A nanobody against a spore coat protein U/FanG domain

Our starting design is a nanobody set against a spore coat protein U/FanG domain-containing protein from Rhodanobacteraceae. Every structure and every verdict on binding here comes from computation, with nothing measured.

The target sequence: MLAIAPLHAATCSLSVQPLAFGNYDFQSSQDLESVGHVIVTCDVSSSFTIALSPGNGSFAVRSMQNGAHQLFYNLYTDPTRTMVWGDGSGGSTVVGDSGIEVDRAVYGSVPAGQNPYIGVYNDAITVTLSF

The starting nanobody: QVQLVESGGGVVQTGDSLMLSCTVSGHIFGIYLMGWFRQTPRKQREFVAAIRYRSGDTIYGNSVKGRFTVSRDNAKNMVYLRMNSLKPEDTAVYFCAVKTSSGFGDGVPPPKVYWGQGTQVTVSS

The two are predicted to dock like this:
């Protein structure tokens, strides 16, 4: 029996270049900005969505933690940091794209005007690829 | 009270140019950026171009860089998008947006984005 190959579901892998904001100067009037990347590589051209979790906090206001101390930030789909990248809920945008190799920049901002306790702040964001 | 109104949309052919205008009325305190986004029915809203209110510095999305030019006239509270070398892929509803300054300090209001109603641009082959 000559088998017709079954319709193959796309096989995609996910690679991330994380955001690092560097040092926050509490005296600066400028937001502290950084750029990360989510890279999706597929064996055949595929259509998908890429969602980011809210991390610590909410899509409206994400926070990095240093113990009990917070430093507020957010992640955006665009270089003007206008549209919050999330899962489509809570006012956030989910990102749709297609292709074999898709590189999407993640635009981060730590707004000026905060006075955080000295220390190292971080957050963990889950990236979900859906077809 | 605050109103953003786009105009200049229409049906054009591949390779044509078109200029969109956006009139900003009402009081917006702390304008940081003025710009343009676009959306097709099955996709999320995509960044097109923006201009910093004070400095006039411009930012462009990768798909429009070199073809589109954003400008503004602060005295008239207007922002413009000149679109050259239009392609069918540029077909979308184009939205004007104004973003205020952000900050998470004591007494600092959260950032706010004002959106227009949108104007349709259709590029036929």
């Amino acid at each position: 029996m000559l088998a017709i190959a079954p319709l193959h579901a796309a096989t995609c892998s996910l690679s991330v270049q994380p955001l690092a904001f560097g040092n926050y100067d509490f005296q600066s009037s400028q937001d502290l900005e950084s750029v990360g990347h989510v890279i999706v590589t597929c064996d055949v051209s595929s259509s998908f969505t890429i969602a980011l979790s809210p991390g610590n906090g909410s899509f409206a206001v994400r926070s990095m933690q240093n113990g009990a101390h917070q430093l507020f930030y957010n992640l955006y789909t665009d270089p003007t940091r206008t549209m919050v990248w999330g899962d489509g809920s809570g006012g956030s945008t989910v990102v749709g794209d297609s292709g074999i190799e898709v590189d999407r920049a993640v635009y981060g901002s730590v707004p000026a005007g905060q006075n955080p306790y000295i220390g190292v702040y971080n957050d963990a964001i889950t990236v979900t690829l859906s077809f | 009270q605050v109103q953003l109104v786009e105009s200049g949309g229409g049906v054009v052919q591949t390779g044509d140019s078109l200029m969109l205008s956006c009139t900003v009325s009402g009081h917006i305190f702390g304008i940081y950026l003025m710009g343009w986004f676009r959306q097709t029915p099955r996709k999320q809203r995509e960044f097109v171009a923006a201009i910093r209110y004070r400095s006039g510095d411009t930012i462009y999305g990768n798909s429009v860089k070199g073809r589109f030019t954003v400008s503004r006239d602060n005295a008239k509270n207007m922002v413009y998008l000149r679109m050259n070398s239009l392609k069918p892929e540029d077909t979308a509803v184009y939205f004007c947006a104004v973003k205020t300054s952000s900050g998470f300090g004591d007494g600092v209001p959260p950032p706010k984005v004002y959106w227009g109603q949108g104007t349709q641009v259709t590029v036929s082959s």

Numbering runs sequentially along each chain, with no antibody scheme. The binder's framework residues Phe37, Arg45, Phe47 and Trp115 lie against the target's Asp78–Met83 loop, joined by Leu33, Ile59, Lys99 and Val113 from the CDRs. Its Gln44 reaches target Thr93, Val95 and Gly96, while its Phe104, in CDR3, rests on target Val61, Phe72, Pro111 and Gln114. Each mutant of the binder is compared with the reference, the best design so far.

1. Take Lys99→Trp/Ser102→His/Gly105→Ser, all in CDR3. Lys99 hydrogen-bonds to the backbone of target Thr80 and Arg81, Ser102 bonds to target Asp31, and Gly105 grazes target Gly113. Is predicted binding stronger or weaker? Much weaker. The mutant finds no reliable pose, so we have no new contacts to read and cannot divide the blame.

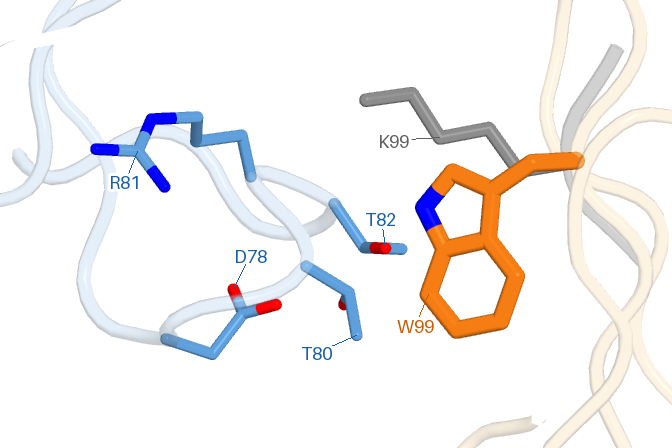
Lys99→Trp overlaid on the earlier pose near target Thr80, Arg81 and Thr82, with the old side chain gray, the new one orange and target residues blue. Only one of the repeated predictions is pictured each time, with dashes for its possible hydrogen bonds; the discussion ignores those that don't recur across predictions.

2. Now try Lys99→Asp alone, at the residue that bonds to that loop's backbone and leans on target Arg81. Better binder, worse, or equivalent? Far worse, by prediction, and again without a dependable pose. Lysine's ammonium group can donate hydrogen bonds to backbone carbonyls, whereas a short, negative aspartate cannot and would probably be repelled.

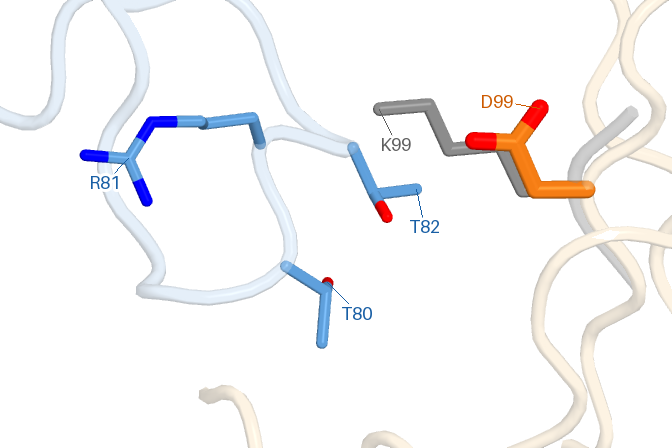
Lys99→Asp overlaid on the earlier pose beside target Thr80, Arg81 and Thr82.

3. Gly30→Asn/Val108→Met/Pro109→Arg changes one residue in CDR1 and two in CDR3, none in lasting contact with the target. Is the mutant likely to be stickier? Yes, it is predicted to be, and it becomes the reference. Met108 now packs against target Phe72 and Pro111, while Asn30 and Arg109 make no steady contact and the binder's Ser102 loses its bond to target Asp31. A long, flexible side chain reaching a hydrophobic patch is a plausible explanation, though the three mutations are never separated.

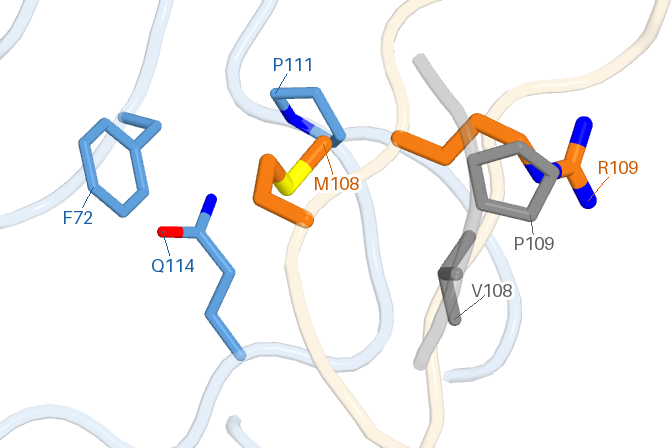
Val108→Met and Pro109→Arg near target Phe72, Pro111 and Gln114, with the old binder laid onto the new pose.

4. In Ala50→Pro/Lys99→Arg/Pro110→Gln, the CDR2 alanine only brushes target Thr80, the lysine holds the loop backbone, and the CDR3 proline sits on target Val61. Should we expect higher affinity? No, a large decrease is expected. Pro50 packs on target Thr80, and Gln110 adds a bond to the backbone of target Tyr73. But Arg99 bonds only to target Arg81, and the binder's Phe37 and Phe47 both leave target Asp78, suggesting a poorer seat on the loop.

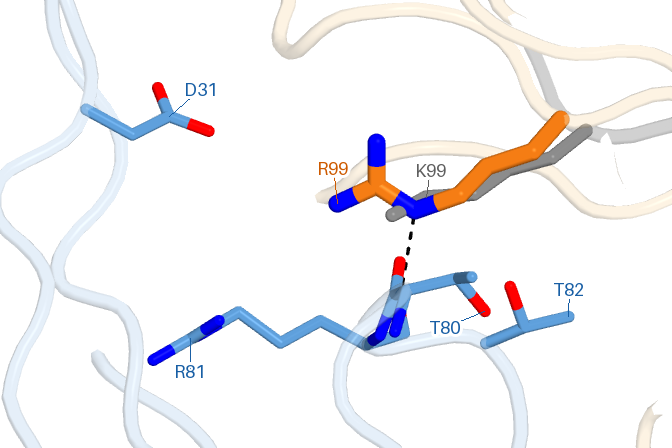
Lys99→Arg with target Asp31, Thr80, Arg81 and Thr82.

5. Consider Ala50→His/Ile59→Leu/Pro110→Ile. The first two, in CDR2, lightly touch target Thr80, with Ile59 also near target Pro79; Pro110 rests on target Val61. Is this likely to harm binding? Yes, the prediction is worse. His50 bonds to target Thr80, Leu59 packs on target Pro79, Ile110 moves to target Ala60, and the binder's Arg52 gains a salt bridge with target Glu33. However, the binder's Phe47 loses target Asp78 and Thr80, so the new polar contacts may not repay the lost framework packing.

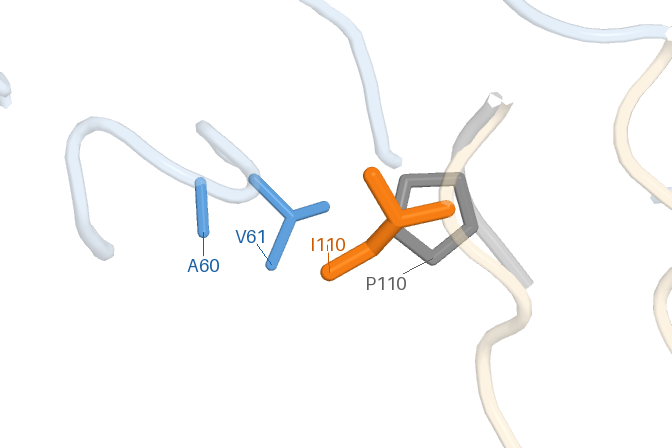
Pro110→Ile beside target Ala60 and Val61.

6. Lys99→Asn puts a neutral amide in place of the lysine bonded to target Thr80 and Arg81. Which word fits the predicted binding, stronger or weaker? Weaker, by a wide margin. Asn99 bonds to and packs on target Thr82 instead, and the binder's Gln44 slips off target Val95. Hydrogen bonding alone is apparently not enough: lysine's reach, its charge or both seem to matter.

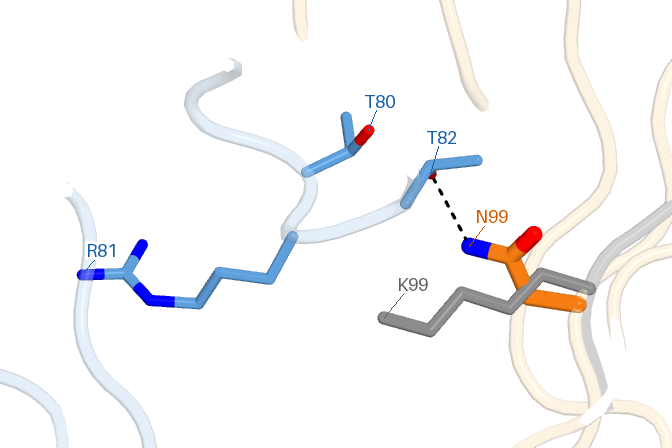
Lys99→Asn beside target Thr80, Arg81 and Thr82.

7. How would you rate Lys99→Ile/Ser102→Thr/Phe104→Ile, given that Lys99 holds the loop backbone, Ser102 skims target Asp31 and Pro111, and Phe104 now lies on target Gly113? It is predicted to be a far worse binder, with no convincing pose. Isoleucine's side chain cannot hydrogen-bond, so position 99 is the natural suspect, although its companions may contribute.

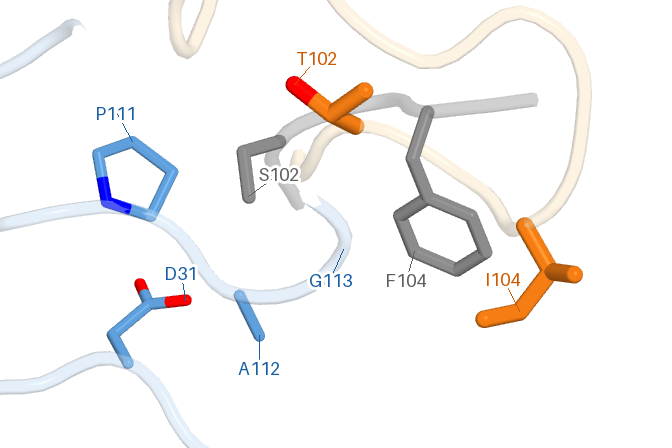
Phe104→Ile and Ser102→Thr overlaid on the earlier pose near target Asp31, Pro111 and Gly113.

8. Asp57→Ser removes a negative charge from a CDR2 position with no regular target contact. Will the binder be stickier? No, it is predicted to be about the same, and the reference stays. Ser57 makes no steady contact either, so the target probably senses little of the change.

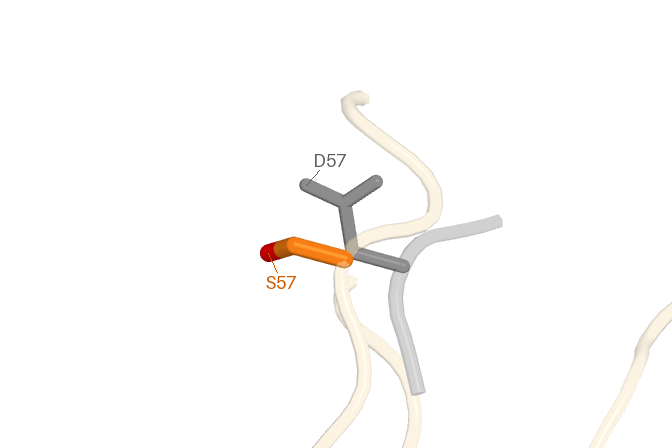
Asp57→Ser, with no target residue close enough to draw.

9. Tyr32→Asp adds a negative charge in CDR1, replacing a ring that has no steady contact with the target. Is affinity expected to rise? Yes, and this mutant becomes the reference. Asp32 also stays clear of the target, while the binder's Ile59 gains packing on target Thr80. The effect may be indirect; the contacts do not really explain it.

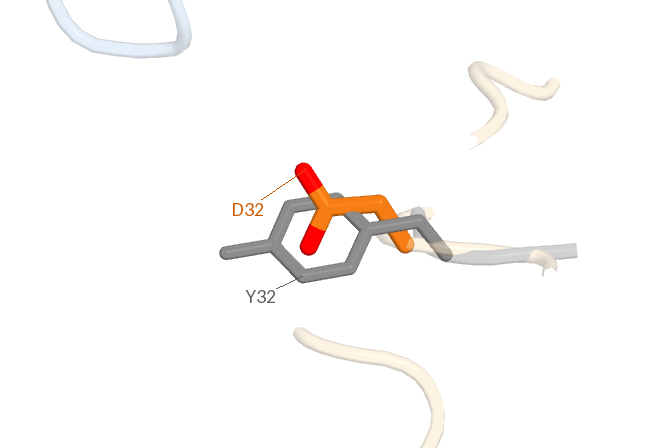
Tyr32→Asp, with no target residue near enough to show.

10. Ser102→Tyr/Met108→His/Pro110→Asp alters CDR3 where Ser102 meets target Pro111, Met108 covers target Val61, Phe72 and Pro111, and Pro110 meets target Val61. Is it likely to be harmful? Yes, severely so in the prediction. Tyr102 keeps its partner, but His108 retains only target Phe72, and Asp110 hardly reaches target Ala60 and Val61. Polar and charged groups probably suit this greasy patch poorly.

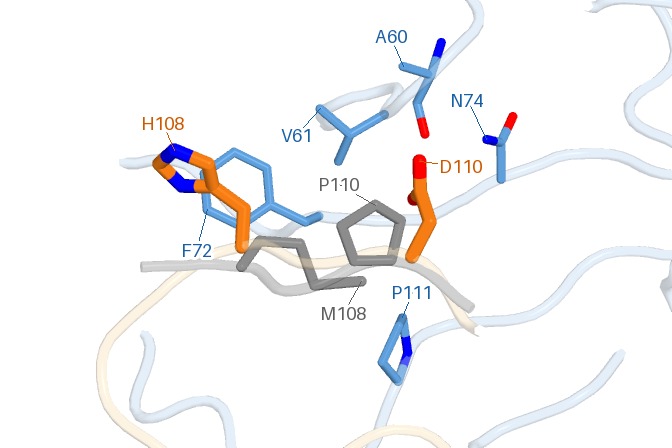
Met108→His and Pro110→Asp near target Ala60, Val61, Phe72 and Pro111.

11. With Ala50→Tyr/Ile59→Ala/Ser102→Glu, we replace an alanine just touching target Thr80, an isoleucine on target Pro79 and Thr80, and a serine on target Pro111. Stronger or weaker? Predicted binding is much weaker, and no trustworthy pose emerges. Tyrosine may crowd the loop, alanine offers less packing surface, and glutamate could repel target Asp31, but we cannot tell which matters.

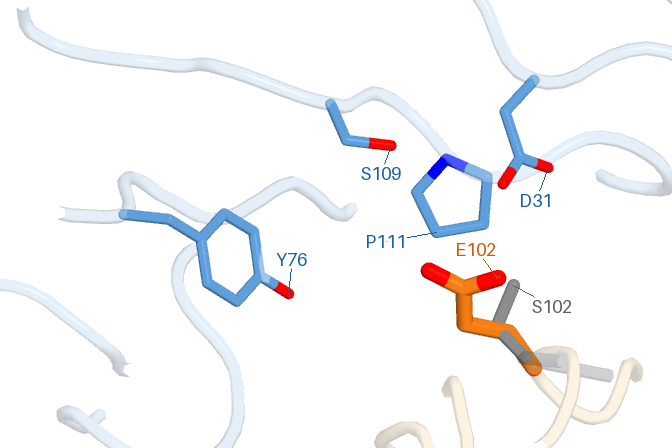
Ser102→Glu near target Asp31, Tyr76, Ser109 and Pro111.

12. Evaluate Ile59→Val/Ser102→Leu/Pro110→Arg, where the old residues pack on target Pro79 and Thr80, on target Pro111, and on target Val61, respectively. Better, worse or equivalent? The computed result is far worse. Val59 keeps only target Pro79, Leu102 stays on target Pro111, and Arg110 lies over target Ala60 and Val61. The binder's unchanged Met108 loses its whole patch, so larger neighbours may be displacing it.

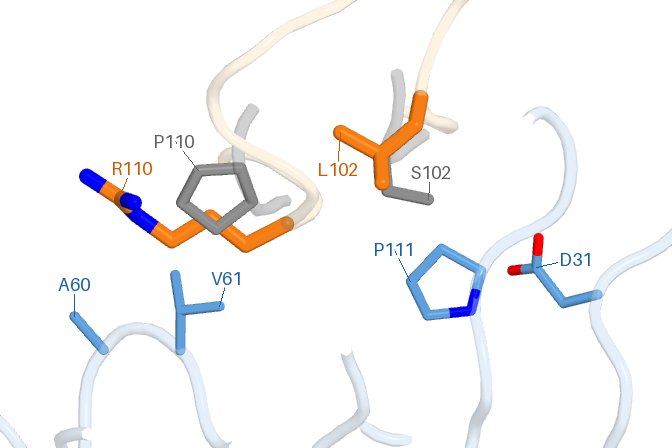
Pro110→Arg and Ser102→Leu near target Asp31, Ala60, Val61 and Pro111.

13. Ala50→Arg/Lys99→Tyr/Met108→Phe replaces the alanine near target Thr80, the lysine spanning target Thr80 to Thr82, and the methionine on target Val61, Phe72 and Pro111. Is this likely to be stickier? No, it is predicted to be far less sticky, with no settled pose. Losing the lysine could account for that, so we learn little about phenylalanine at 108.

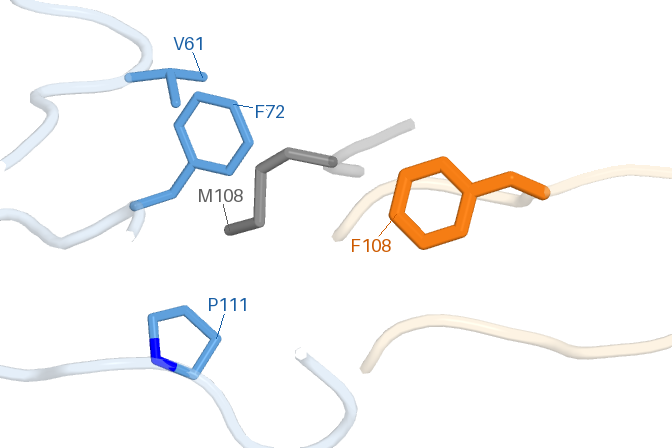
Met108→Phe overlaid on the earlier pose beside target Val61, Phe72 and Pro111.

14. In Lys99→Arg/Pro110→Phe/Val113→His, the lysine bonds to and packs along the loop, the proline touches target Val61, and the CDR3 valine touches target Thr82. Do we expect greater affinity? No, a steep fall is expected. Yet Arg99 keeps both backbone partners, Phe110 covers target Val61, Phe72 and Pro111, and His113 bonds to the backbone of target Thr82. Position 99 does lose its packing, as do the binder's Ile59 on target Thr80 and Met108 on target Val61, but the contacts scarcely explain so large a drop.

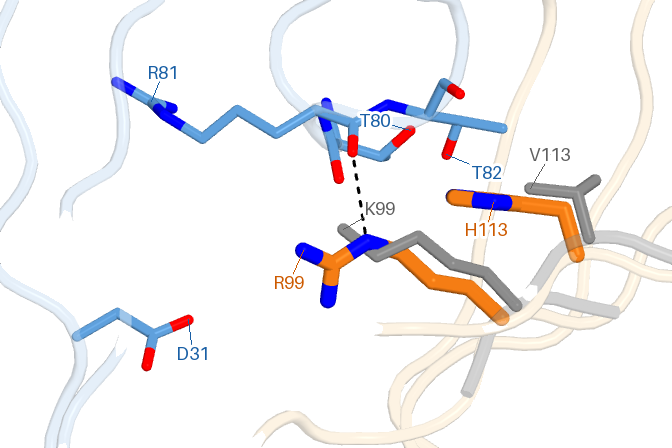
Lys99→Arg and Val113→His near target Asp31, Thr80, Arg81 and Thr82.

15. Ala50→Leu/Ile59→Val/Lys99→Arg makes chemically modest substitutions at three residues that converge on target Thr80. Is that likely to hurt binding? Yes, the predicted harm is large, and the mutant has no credible pose. Perhaps the fit around this threonine is too close to tolerate new shapes, even with the positive charge preserved.

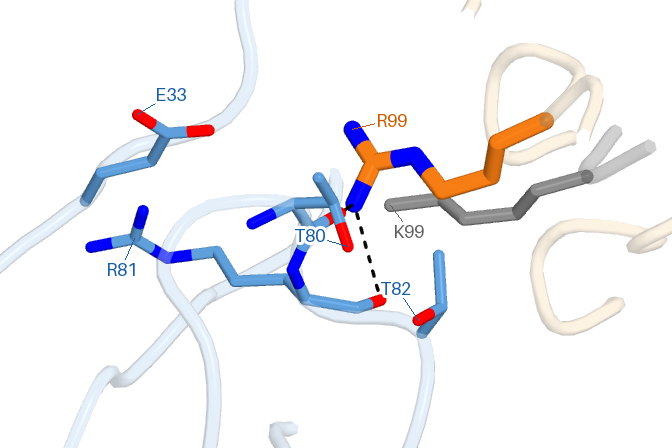
Lys99→Arg near target Glu33, Thr80, Arg81 and Thr82.

16. Phe104→Thr puts a small polar residue where a ring lies against target Phe72, Gly113 and Gln114. Stronger or weaker? Neither: predicted binding is about equal, and the reference stands. Thr104 touches only target Gly113, which suggests that the ring's other contacts add little here.

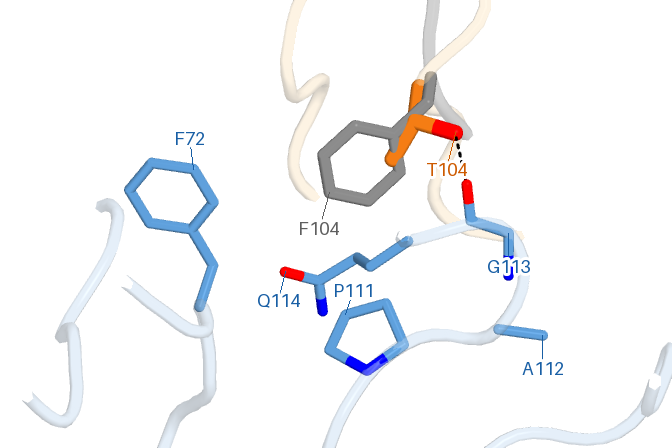
Phe104→Thr near target Phe72, Pro111, Gly113 and Gln114.

17. Phe104→Met trades that same ring, on target Phe72, Gly113 and Gln114, for a flexible hydrophobic chain. Better, worse or equivalent? Roughly equivalent by prediction, so the reference is kept. Met104 holds target Gly113 and Gln114 but not Phe72. As with threonine, the loss may be cheap because the binder's Met108 is there to cover that patch.

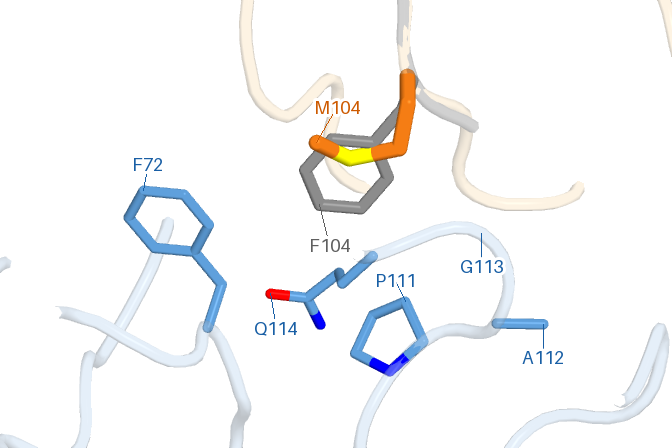
Phe104→Met near target Phe72, Pro111, Gly113 and Gln114.

The best design is therefore mutant 9, carrying Gly30→Asn/Tyr32→Asp/Val108→Met/Pro109→Arg. It has a confidently modelled interface and is predicted to bind far better than the start.

Its sequence: QVQLVESGGGVVQTGDSLMLSCTVSGHIFNIDLMGWFRQTPRKQREFVAAIRYRSGDTIYGNSVKGRFTVSRDNAKNMVYLRMNSLKPEDTAVYFCAVKTSSGFGDGMRPPKVYWGQGTQVTVSS

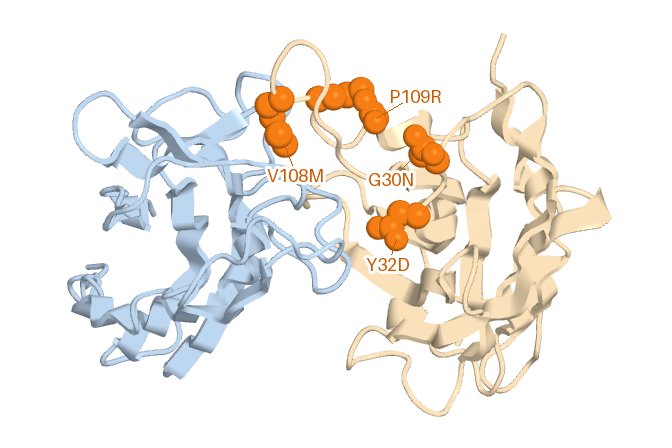
The whole final complex, with the target pale blue, the binder pale orange and the side chains that differ from the start as orange spheres.

So what does this target want? The predictions favor a close fit on its Asp78–Met83 loop, with binder Lys99 offering a long, positive hydrogen-bond donor to the backbone of target Thr80 and Arg81. Aspartate and asparagine each fare badly there, and no combination that replaces the lysine does well, even with arginine. Around it, the favored design keeps the aromatic Phe37, Phe47 and Trp115, the aliphatic Leu33, Ile59 and Val113, and Arg45, with Gln44 on the target's strand at Val95 and Gly96.

On the target's Val61, Phe72 and Pro111 patch, the predictions favor hydrophobic cover from binder Met108, with Pro110 and a small Ser102 nearby. They discourage enlarging binder Ala50, trimming Ile59 or putting polar groups at 108 and 110, though all of that evidence comes from combined mutations. Binder positions 57 and 104 tolerate the single substitutions tried, and aspartate is preferred to tyrosine at 32 for reasons the contacts leave open. Above all, the predictions warn against buying new contacts at the cost of the existing fit on the loop.